Interviewer: The target is an ArnR1-like winged helix-turn-helix domain-containing protein from Nitrososphaerota, possibly just one domain of it: MSEESIGDKFLRKLYEKTVKNGIESIDRDEIGNEIGMINMQMDNLIDELTSDGYIKKKGRTKIYLTDNGRKRAEF

The starting binder is an antibody Fv: VH: QVQLKQSDAELVKPGASVKISCKASGYTFTSYLLHWVKQKPEQGLDWIGYIDPSKGTTKYNEKFKDKVTLTADKSSSTASMHLNSLTSEDSAVYFCKRLDTGTDYWGQGTTLTVSS VL: DILMTQSHKFMSTSVGDRVSITCKASQDIRNWLAWYQQKPGRSPKVLIYSASSRATGVPDRFTGSGSGTDFTLTISNVQSEDLTDYFCQQTYGDTVTFGVGTKLELK

The predicted pose of the binder on its target:
Amino acid sequence: MSEESIGDKFLRKLYEKTVKNGIESIDRDEIGNEIGMINMQMDNLIDELTSDGYIKKKGRTKIYLTDNGRKRAEF
Amino acid sequence: QVQLKQSDAELVKPGASVKISCKASGYTFTSYLLHWVKQKPEQGLDWIGYIDPSKGTTKYNEKFKDKVTLTADKSSSTASMHLNSLTSEDSAVYFCKRLDTGTDYWGQGTTLTVSS
Amino acid sequence: DILMTQSHKFMSTSVGDRVSITCKASQDIRNWLAWYQQKPGRSPKVLIYSASSRATGVPDRFTGSGSGTDFTLTISNVQSEDLTDYFCQQTYGDTVTFGVGTKLELK
């Protein structure tokens, strides 16, 4: 059995705070702080997930899931 | 229940190397950074670095990068800190901690004494 | 590295008083600030995370405030068990740094 990575945990938390609550986007700091990330680590992860097509940025600090990101977060 | 169980106190001679371990239980080991912190008597806390257990990647405080090597073994949920070329300046209590702002988990600390 | 400055190494107070401990960051760290309590011979314990969020099980007499560069931990109705050490910590940068600490002691 594979163990959940911090990236998988980040996507799942984003799904909980947005899709499950009917909210389009959320401030990234609300996720990173809650799951114990360092801000710079979170910024690097967000760039990676954006490049891979799982999230998109909105404004200065907000993010949201793409359709592919939603599917990955559900599993 | 989350636990970080550290190895026992060490008494070593200058010039030696030592490995301090931190066994995690009660949570998904690969989902959190594991940090290491040094505390000397009457001094504040010095952050040593972290390891991401899922990727094995590390980040070090520059003052420790030539002193310390961090590793993690996913199969045993155990992180380890290797300190080389020990001097009396390395005598301290060393903590592992899970950086989790919602719930605080620290190991019990491992006292390292470097004595001639 | 981001320098965290606690301007008072020692502060004197009395049981029942209200005391404020300050911490200043050398750059904007938004809300990536935590407050820790440490009793002699013990591991540190988080009190406040995200600058103002109280950690699980922490009494509501502990309050965190501030953002950006200036942060405050306020202890209302100080209890005898509160007379110990307090550290701020930033996790904004690529590294983690701590303040040198403030020791709260009986006046």

Where do they meet?

Designer: The heavy-chain loops cover the target's Glu3 to Lys9, the light-chain loops lie against helical Asp29 and Asn33, and both converge around the target's Ile38, in a loop. Numbering runs sequentially along each chain. All structures and binding effects here are model predictions, not experimental findings.

Interviewer: The first mutation is light-chain Tyr92 to Phe, in CDR-L3. The tyrosine rests on target Asn39, and its backbone hydrogen-bonds to Asn39 and Met40. What happens?

Designer: It is predicted to be harmless, and the starting design remains the current lead. The Met40 bond goes, but both Asn39 contacts stay, so the hydroxyl seems dispensable.

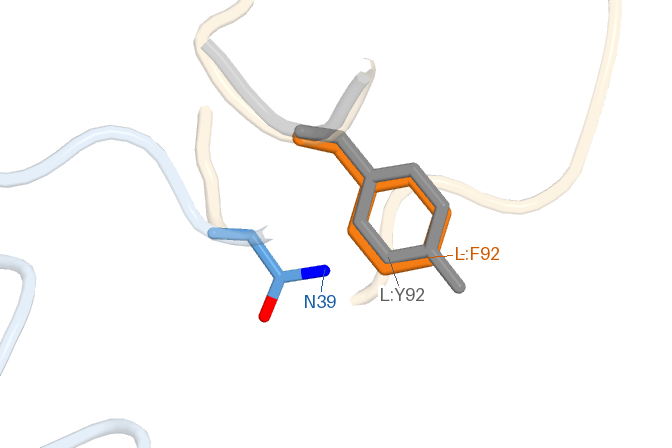
Light-chain Tyr92 to Phe beside Asn39, with the old side chain gray, the new one orange and target residues blue. Here and below, any dashes link polar atoms that lie close in one sampled model; the description keeps to bonds found in a majority of the models.

Interviewer: What about heavy-chain Thr30 to His with Tyr50 to Phe? The threonine, in CDR-H1, hydrogen-bonds to target Glu3 and the Glu4 backbone; the tyrosine, in CDR-H2, lies against Ile38.

Designer: The pair comes out behind in the prediction. The histidine touches Glu3 but makes neither bond, while the phenylalanine contacts target Ile38 and Gln41. The lost bonds may be the cost, though neither mutation is isolated.

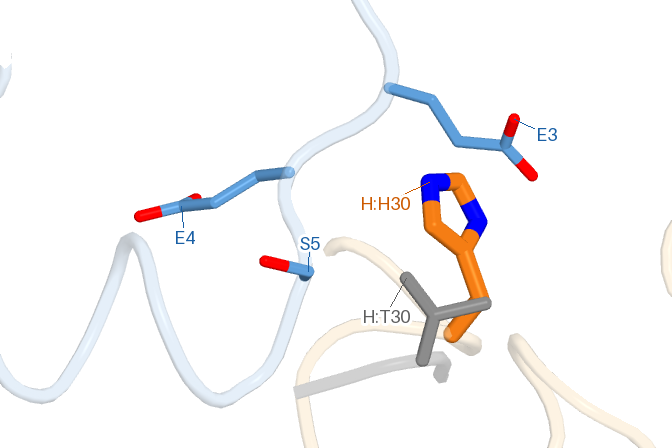
Heavy-chain Thr30 to His, with target Glu3, Glu4 and Ser5.

Interviewer: Take heavy-chain Thr101 to Asp with light-chain Ser53 to Lys. The CDR-H3 threonine only grazes target Asn33, Glu34 and Gly36; the CDR-L2 serine has no lasting contact.

Designer: This is expected to be a stronger binder and becomes the current lead. The aspartate forms a salt bridge with target Lys13 and a backbone bond with Glu34. The lysine pairs with target Glu30 and Glu34. These attractions probably outweigh the like charges nearby, target Glu34 for the aspartate and Lys17 for the lysine, but the credit can't be divided.

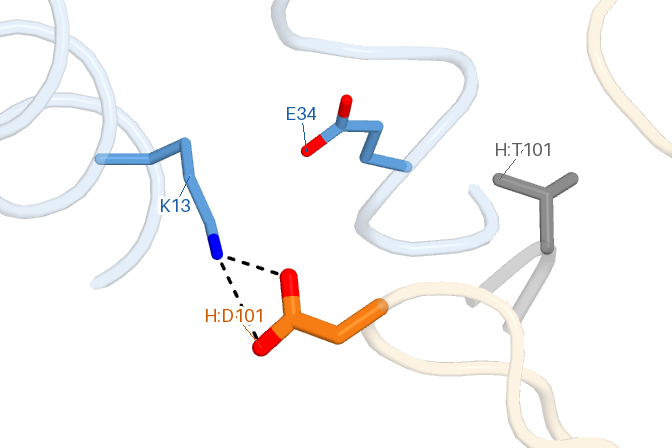
Heavy-chain Thr101 to Asp near target Lys13 and Glu34, with the old binder laid onto the new pose.

Interviewer: And light-chain Trp32 to Ser with Tyr92 to Ser? The CDR-L1 tryptophan hydrogen-bonds to target Asp29 and sits against it, Gly32, Asn33, Ile38, Asn39 and Met42. The tyrosine contacts Asn39.

Designer: The calculation strongly disfavors it. Light-chain Ser32 offers only a hydrogen bond to target Asn33, and light-chain Ser92 hardly reaches Asn39. Removing both rings probably leaves this surface poorly covered.

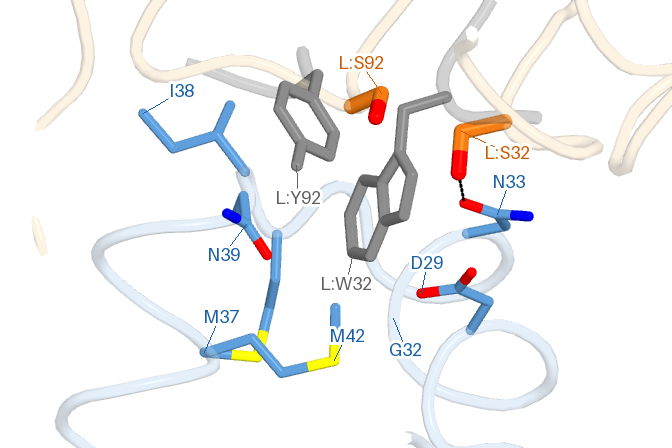
Light-chain Trp32 to Ser and Tyr92 to Ser, with target Asp29, Asn33, Ile38, Asn39 and Met42.

Interviewer: How does heavy-chain Ser54 to Gly fare? That CDR-H2 serine touches target Ser5.

Designer: The prediction is about level, so the current lead stays. Glycine loses the contact, and heavy-chain Ser31 loses its backbone-to-backbone bond with target Glu4, apparently at little cost.

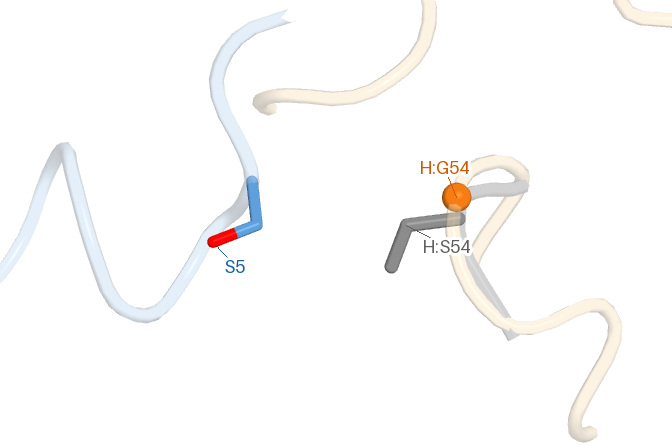
Heavy-chain Ser54 to Gly beside target Ser5.

Interviewer: In CDR-H3, heavy-chain Leu99 lies on target Gly36. What does Leu99 to Phe do?

Designer: It is predicted to be helpful and gives the new current lead. The ring covers target Glu34 as well as Gly36. Glycine leaves the backbone exposed, which plausibly suits a flat, nonpolar ring. The gain comes despite light-chain Ser50 losing its bond to target Asn33, and light-chain Lys53 its bridge to Glu34.

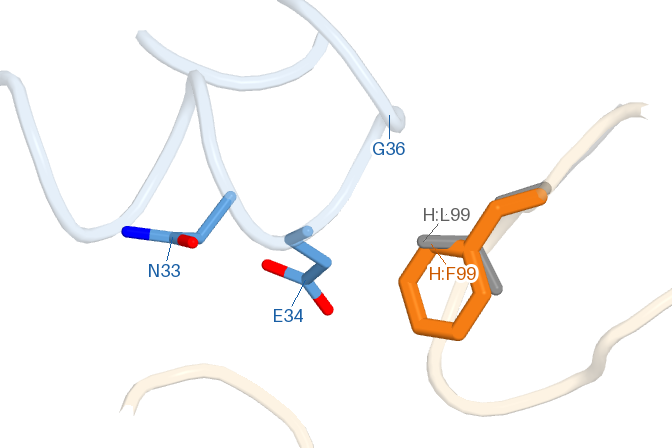
Heavy-chain Leu99 to Phe, with target Asn33, Glu34 and Gly36.

Interviewer: What about light-chain Val96 to Pro, where the CDR-L3 valine meets target Ile38?

Designer: That is expected to be a weaker binder. Proline still meets Ile38, and heavy-chain His35, Trp47 and Tyr50 even gain contacts, so the contacts don't explain it. Proline's rigid backbone may suit the loop poorly.

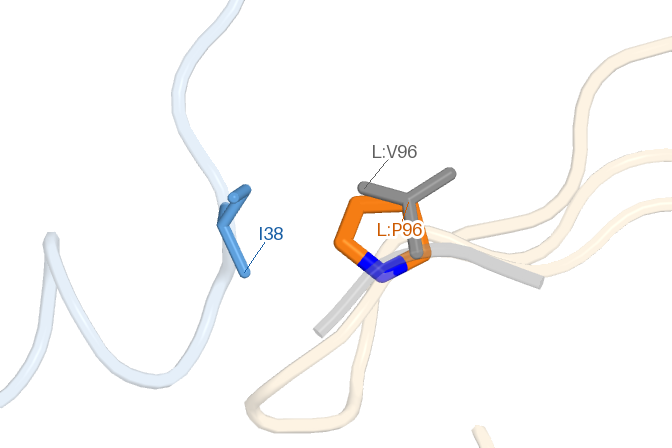
Light-chain Val96 to Pro beside target Ile38.

Interviewer: And heavy-chain Phe99 to Tyr, changing the ring that covers target Glu34 and Gly36?

Designer: It falls behind the current lead in the prediction. Tyrosine keeps only the Gly36 contact. Its hydroxyl gains no hydrogen bond to the target and may push the ring off Glu34.

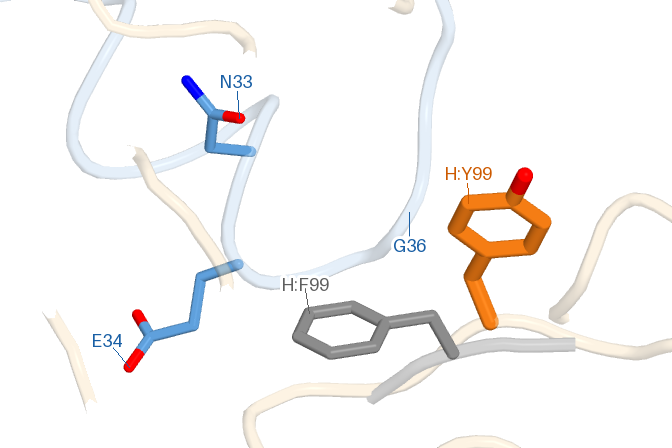
Heavy-chain Phe99 to Tyr, with target Asn33, Glu34 and Gly36.

Interviewer: Heavy-chain Asp52, in CDR-H2, touches target Ile6. How about Asp52 to Ile?

Designer: The calculation has no clear preference, and the aspartate stays. Isoleucine contacts target Gln41 instead, as does heavy-chain Tyr50, while heavy-chain Ser31 loses a backbone bond to Glu4. The changes may simply cancel.

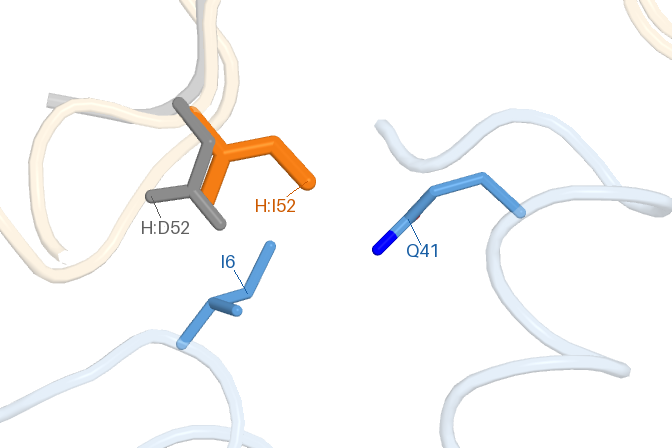
Heavy-chain Asp52 to Ile, with target Ile6 and Gln41.

Interviewer: Suppose heavy-chain Asp52 to Gly comes with light-chain Thr91 to Ser. The aspartate touches target Ile6; the CDR-L3 threonine bonds backbone to backbone with Asn39.

Designer: Together they are predicted to be harmful. Serine keeps that bond, but glycine makes no steady contact, and light-chain Arg30 and Tyr92 lose their hydrogen bonds to target Asn39. That looser hold may matter, and either mutation could be responsible.

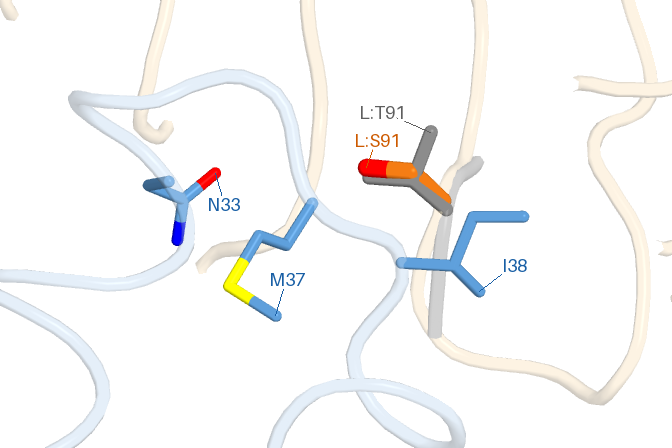
Light-chain Thr91 to Ser, with target Asn33, Met37 and Ile38.

Interviewer: What does heavy-chain Ser54 to Gly do in this current lead, where the serine still touches target Ser5?

Designer: Again it is predicted to be neutral and isn't kept. Only the Ser5 contact disappears, which suggests it contributes little.

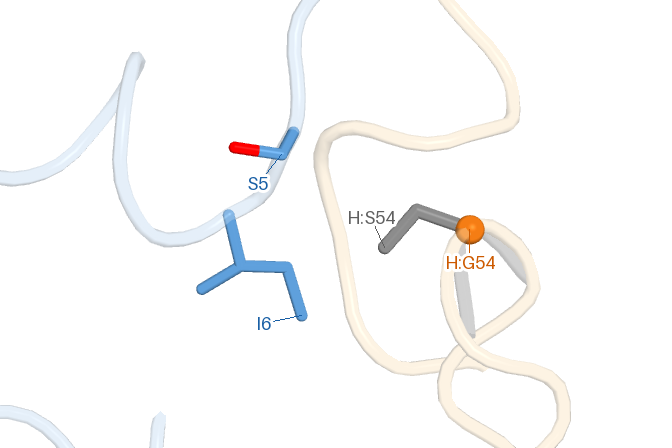
Heavy-chain Ser54 to Gly, with target Ser5 and Ile6.

Interviewer: Consider heavy-chain Tyr32 to Ser, in CDR-H1. The tyrosine both lies against target Lys9 and hydrogen-bonds to it.

Designer: It comes out ahead in the prediction and becomes the current lead. Serine keeps a hydrogen bond to Lys9. Heavy-chain Ser31 trades two bonds to target Glu4 for packing there and a backbone bond to Lys9. The smaller residue may let that lysine settle closer to the loop, although it now also lies near the positive heavy-chain Arg98.

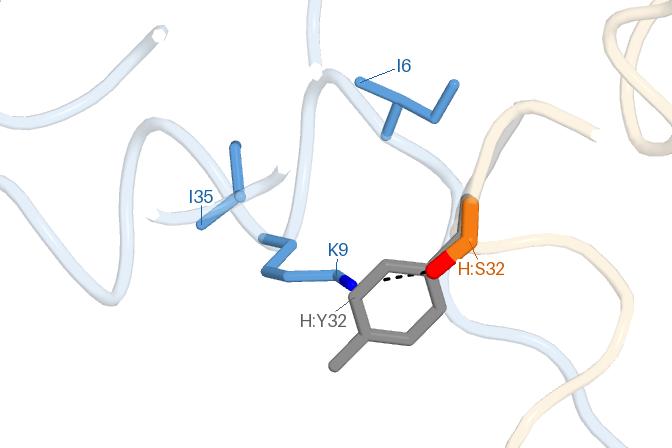
Heavy-chain Tyr32 to Ser, with target Ile6, Lys9 and Ile35.

Interviewer: And heavy-chain Ser32 to Tyr with Phe99 to His? The serine bonds to target Lys9; the phenylalanine covers Glu34 and Gly36.

Designer: This design is disfavored by the calculation. The tyrosine restores the earlier arrangement around target Lys9, and histidine reaches Gly36 alone. Both could contribute, since one undoes a predicted gain and the other loses the Glu34 contact.

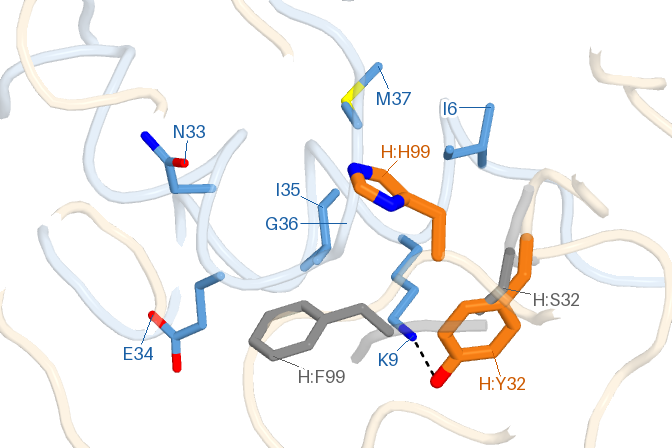
Heavy-chain Phe99 to His and Ser32 to Tyr, with target Lys9, Glu34 and Gly36.

Interviewer: How does light-chain Tyr92 to Phe fare now, with the tyrosine resting on target Asn39 and bonding to it through the backbone?

Designer: It is still predicted to be harmless, leaving the current lead unchanged. Both contacts survive, presumably because neither needs the hydroxyl.

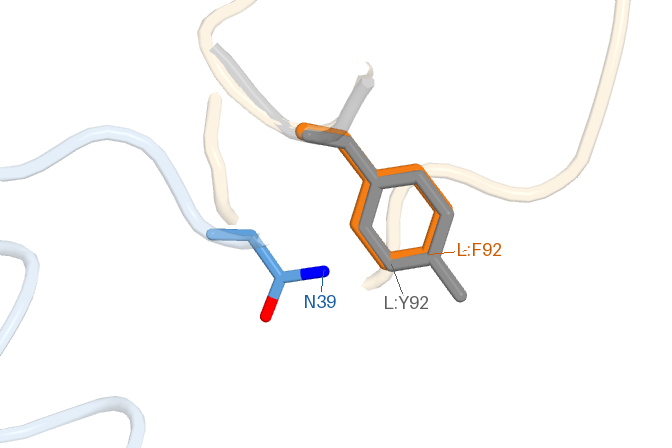
Light-chain Tyr92 to Phe beside target Asn39.

Interviewer: What about light-chain Val96 to Ala, shortening a side chain that meets target Ile38?

Designer: The predicted binding is much the same, and valine stays. Alanine only brushes Ile38, so that contact seems minor. This fits the idea that proline's problem lies in the backbone.

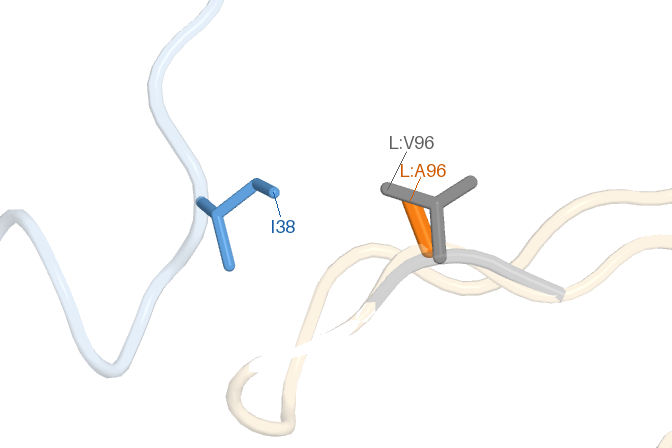
Light-chain Val96 to Ala beside target Ile38.

Interviewer: And light-chain Tyr92 to Gly, removing the ring that rests on target Asn39?

Designer: It comes out level in the prediction and isn't carried forward. The backbone bond to Asn39 persists, and light-chain Gly93 gains one to target Met40. The backbone seems to matter most here, which points to the tryptophan as the likelier cause of the double-serine loss.

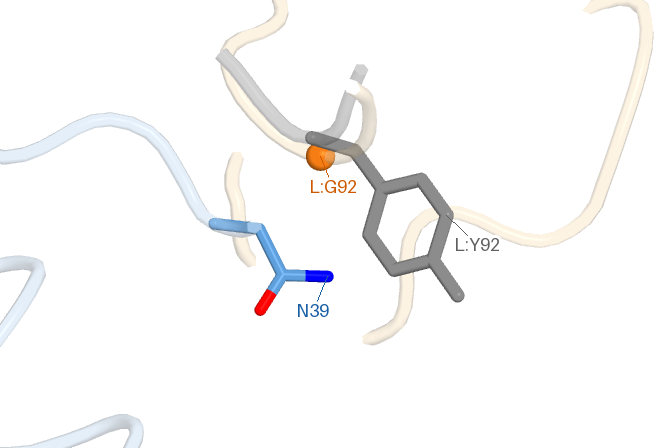
Light-chain Tyr92 to Gly beside target Asn39.

Interviewer: What happens with light-chain Trp32 to Glu? The tryptophan bonds to target Asp29 and spans the surface from there to Met42.

Designer: A weaker binder is expected. Glutamate hydrogen-bonds to target Asn33 but gives up the broad packing and puts a negative charge beside Asp29. Heavy-chain Lys55 also loses its salt bridge to target Glu48. As with serine, a polar side chain seems unable to replace the large ring.

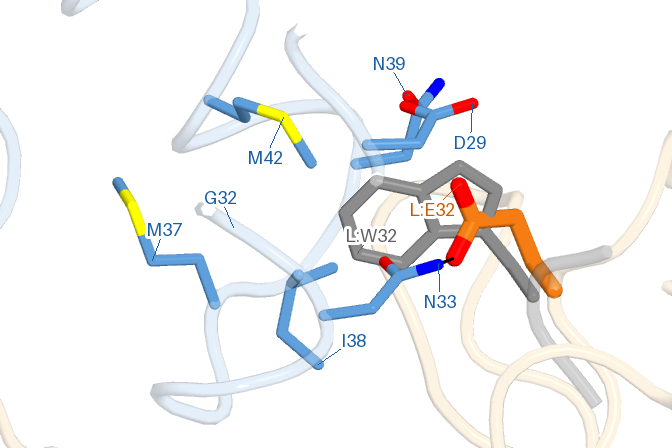
Light-chain Trp32 to Glu, with target Asp29, Asn33, Ile38, Asn39 and Met42.

Interviewer: And heavy-chain Thr30 to Ser, where the threonine hydrogen-bonds to the target's Glu4 backbone?

Designer: The calculation favors neither, so threonine stays. Serine makes the same bond, suggesting the methyl group adds little.

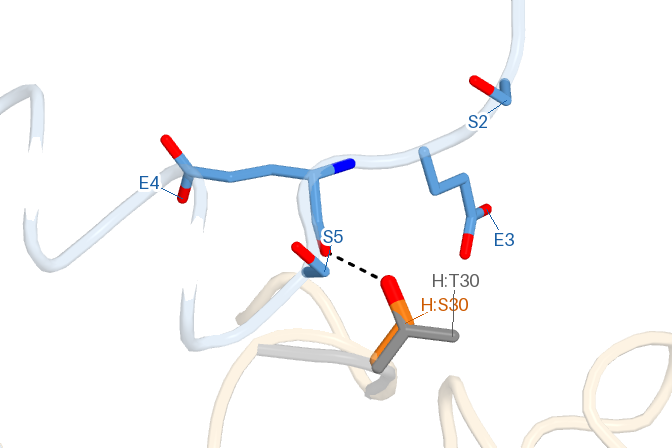
Heavy-chain Thr30 to Ser, with target Ser2, Glu3, Glu4 and Ser5.

Interviewer: Which design is best overall?

Designer: The one carrying heavy-chain Tyr32 to Ser, Leu99 to Phe and Thr101 to Asp, plus light-chain Ser53 to Lys. It comes out far ahead of the start in the prediction, with a confidently modelled interface. Its sequence is: VH: QVQLKQSDAELVKPGASVKISCKASGYTFTSSLLHWVKQKPEQGLDWIGYIDPSKGTTKYNEKFKDKVTLTADKSSSTASMHLNSLTSEDSAVYFCKRFDDGTDYWGQGTTLTVSS VL: DILMTQSHKFMSTSVGDRVSITCKASQDIRNWLAWYQQKPGRSPKVLIYSASKRATGVPDRFTGSGSGTDFTLTISNVQSEDLTDYFCQQTYGDTVTFGVGTKLELK

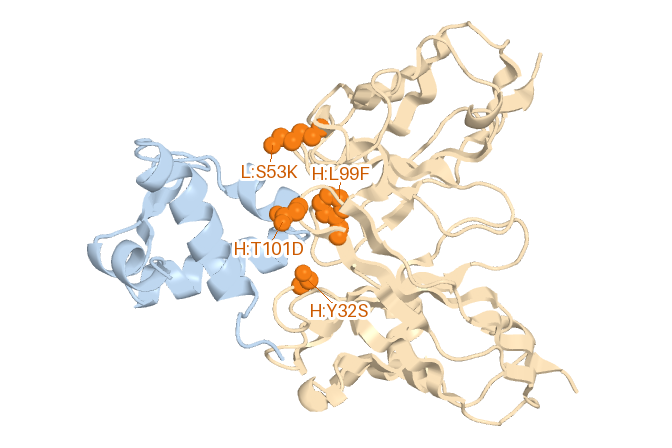
The final complex, with the target pale blue, the binder pale orange and the side chains that differ from the start as orange spheres.

Interviewer: So what does this target want from a binder?

Designer: The predictions favor two aromatic anchors: light-chain Trp32 across the target surface from Asp29 to Met42, and heavy-chain Phe99 over Glu34 and Gly36. They favor a small hydrogen-bonding residue at heavy-chain 32, facing target Lys9. Complementary charges also feature: heavy-chain Asp100, Asp101 and Lys55 pair with target Lys9, Lys13 and Glu48, and light-chain Arg30 with Asp29. Light-chain Lys53 is favored only jointly with heavy-chain Asp101, and has no steady contact in the final model.

Heavy-chain His35 and Tyr50 help enclose target Ile38, while the backbones of light-chain 91 and 92 hold Asn39. There is latitude at heavy-chain 54 and light-chain 92, and for serine at heavy-chain 30, isoleucine at heavy-chain 52 or alanine at light-chain 96. The predictions argue against smaller polar or acidic replacements for light-chain Trp32, polar rings at heavy-chain 99, and proline at light-chain 96.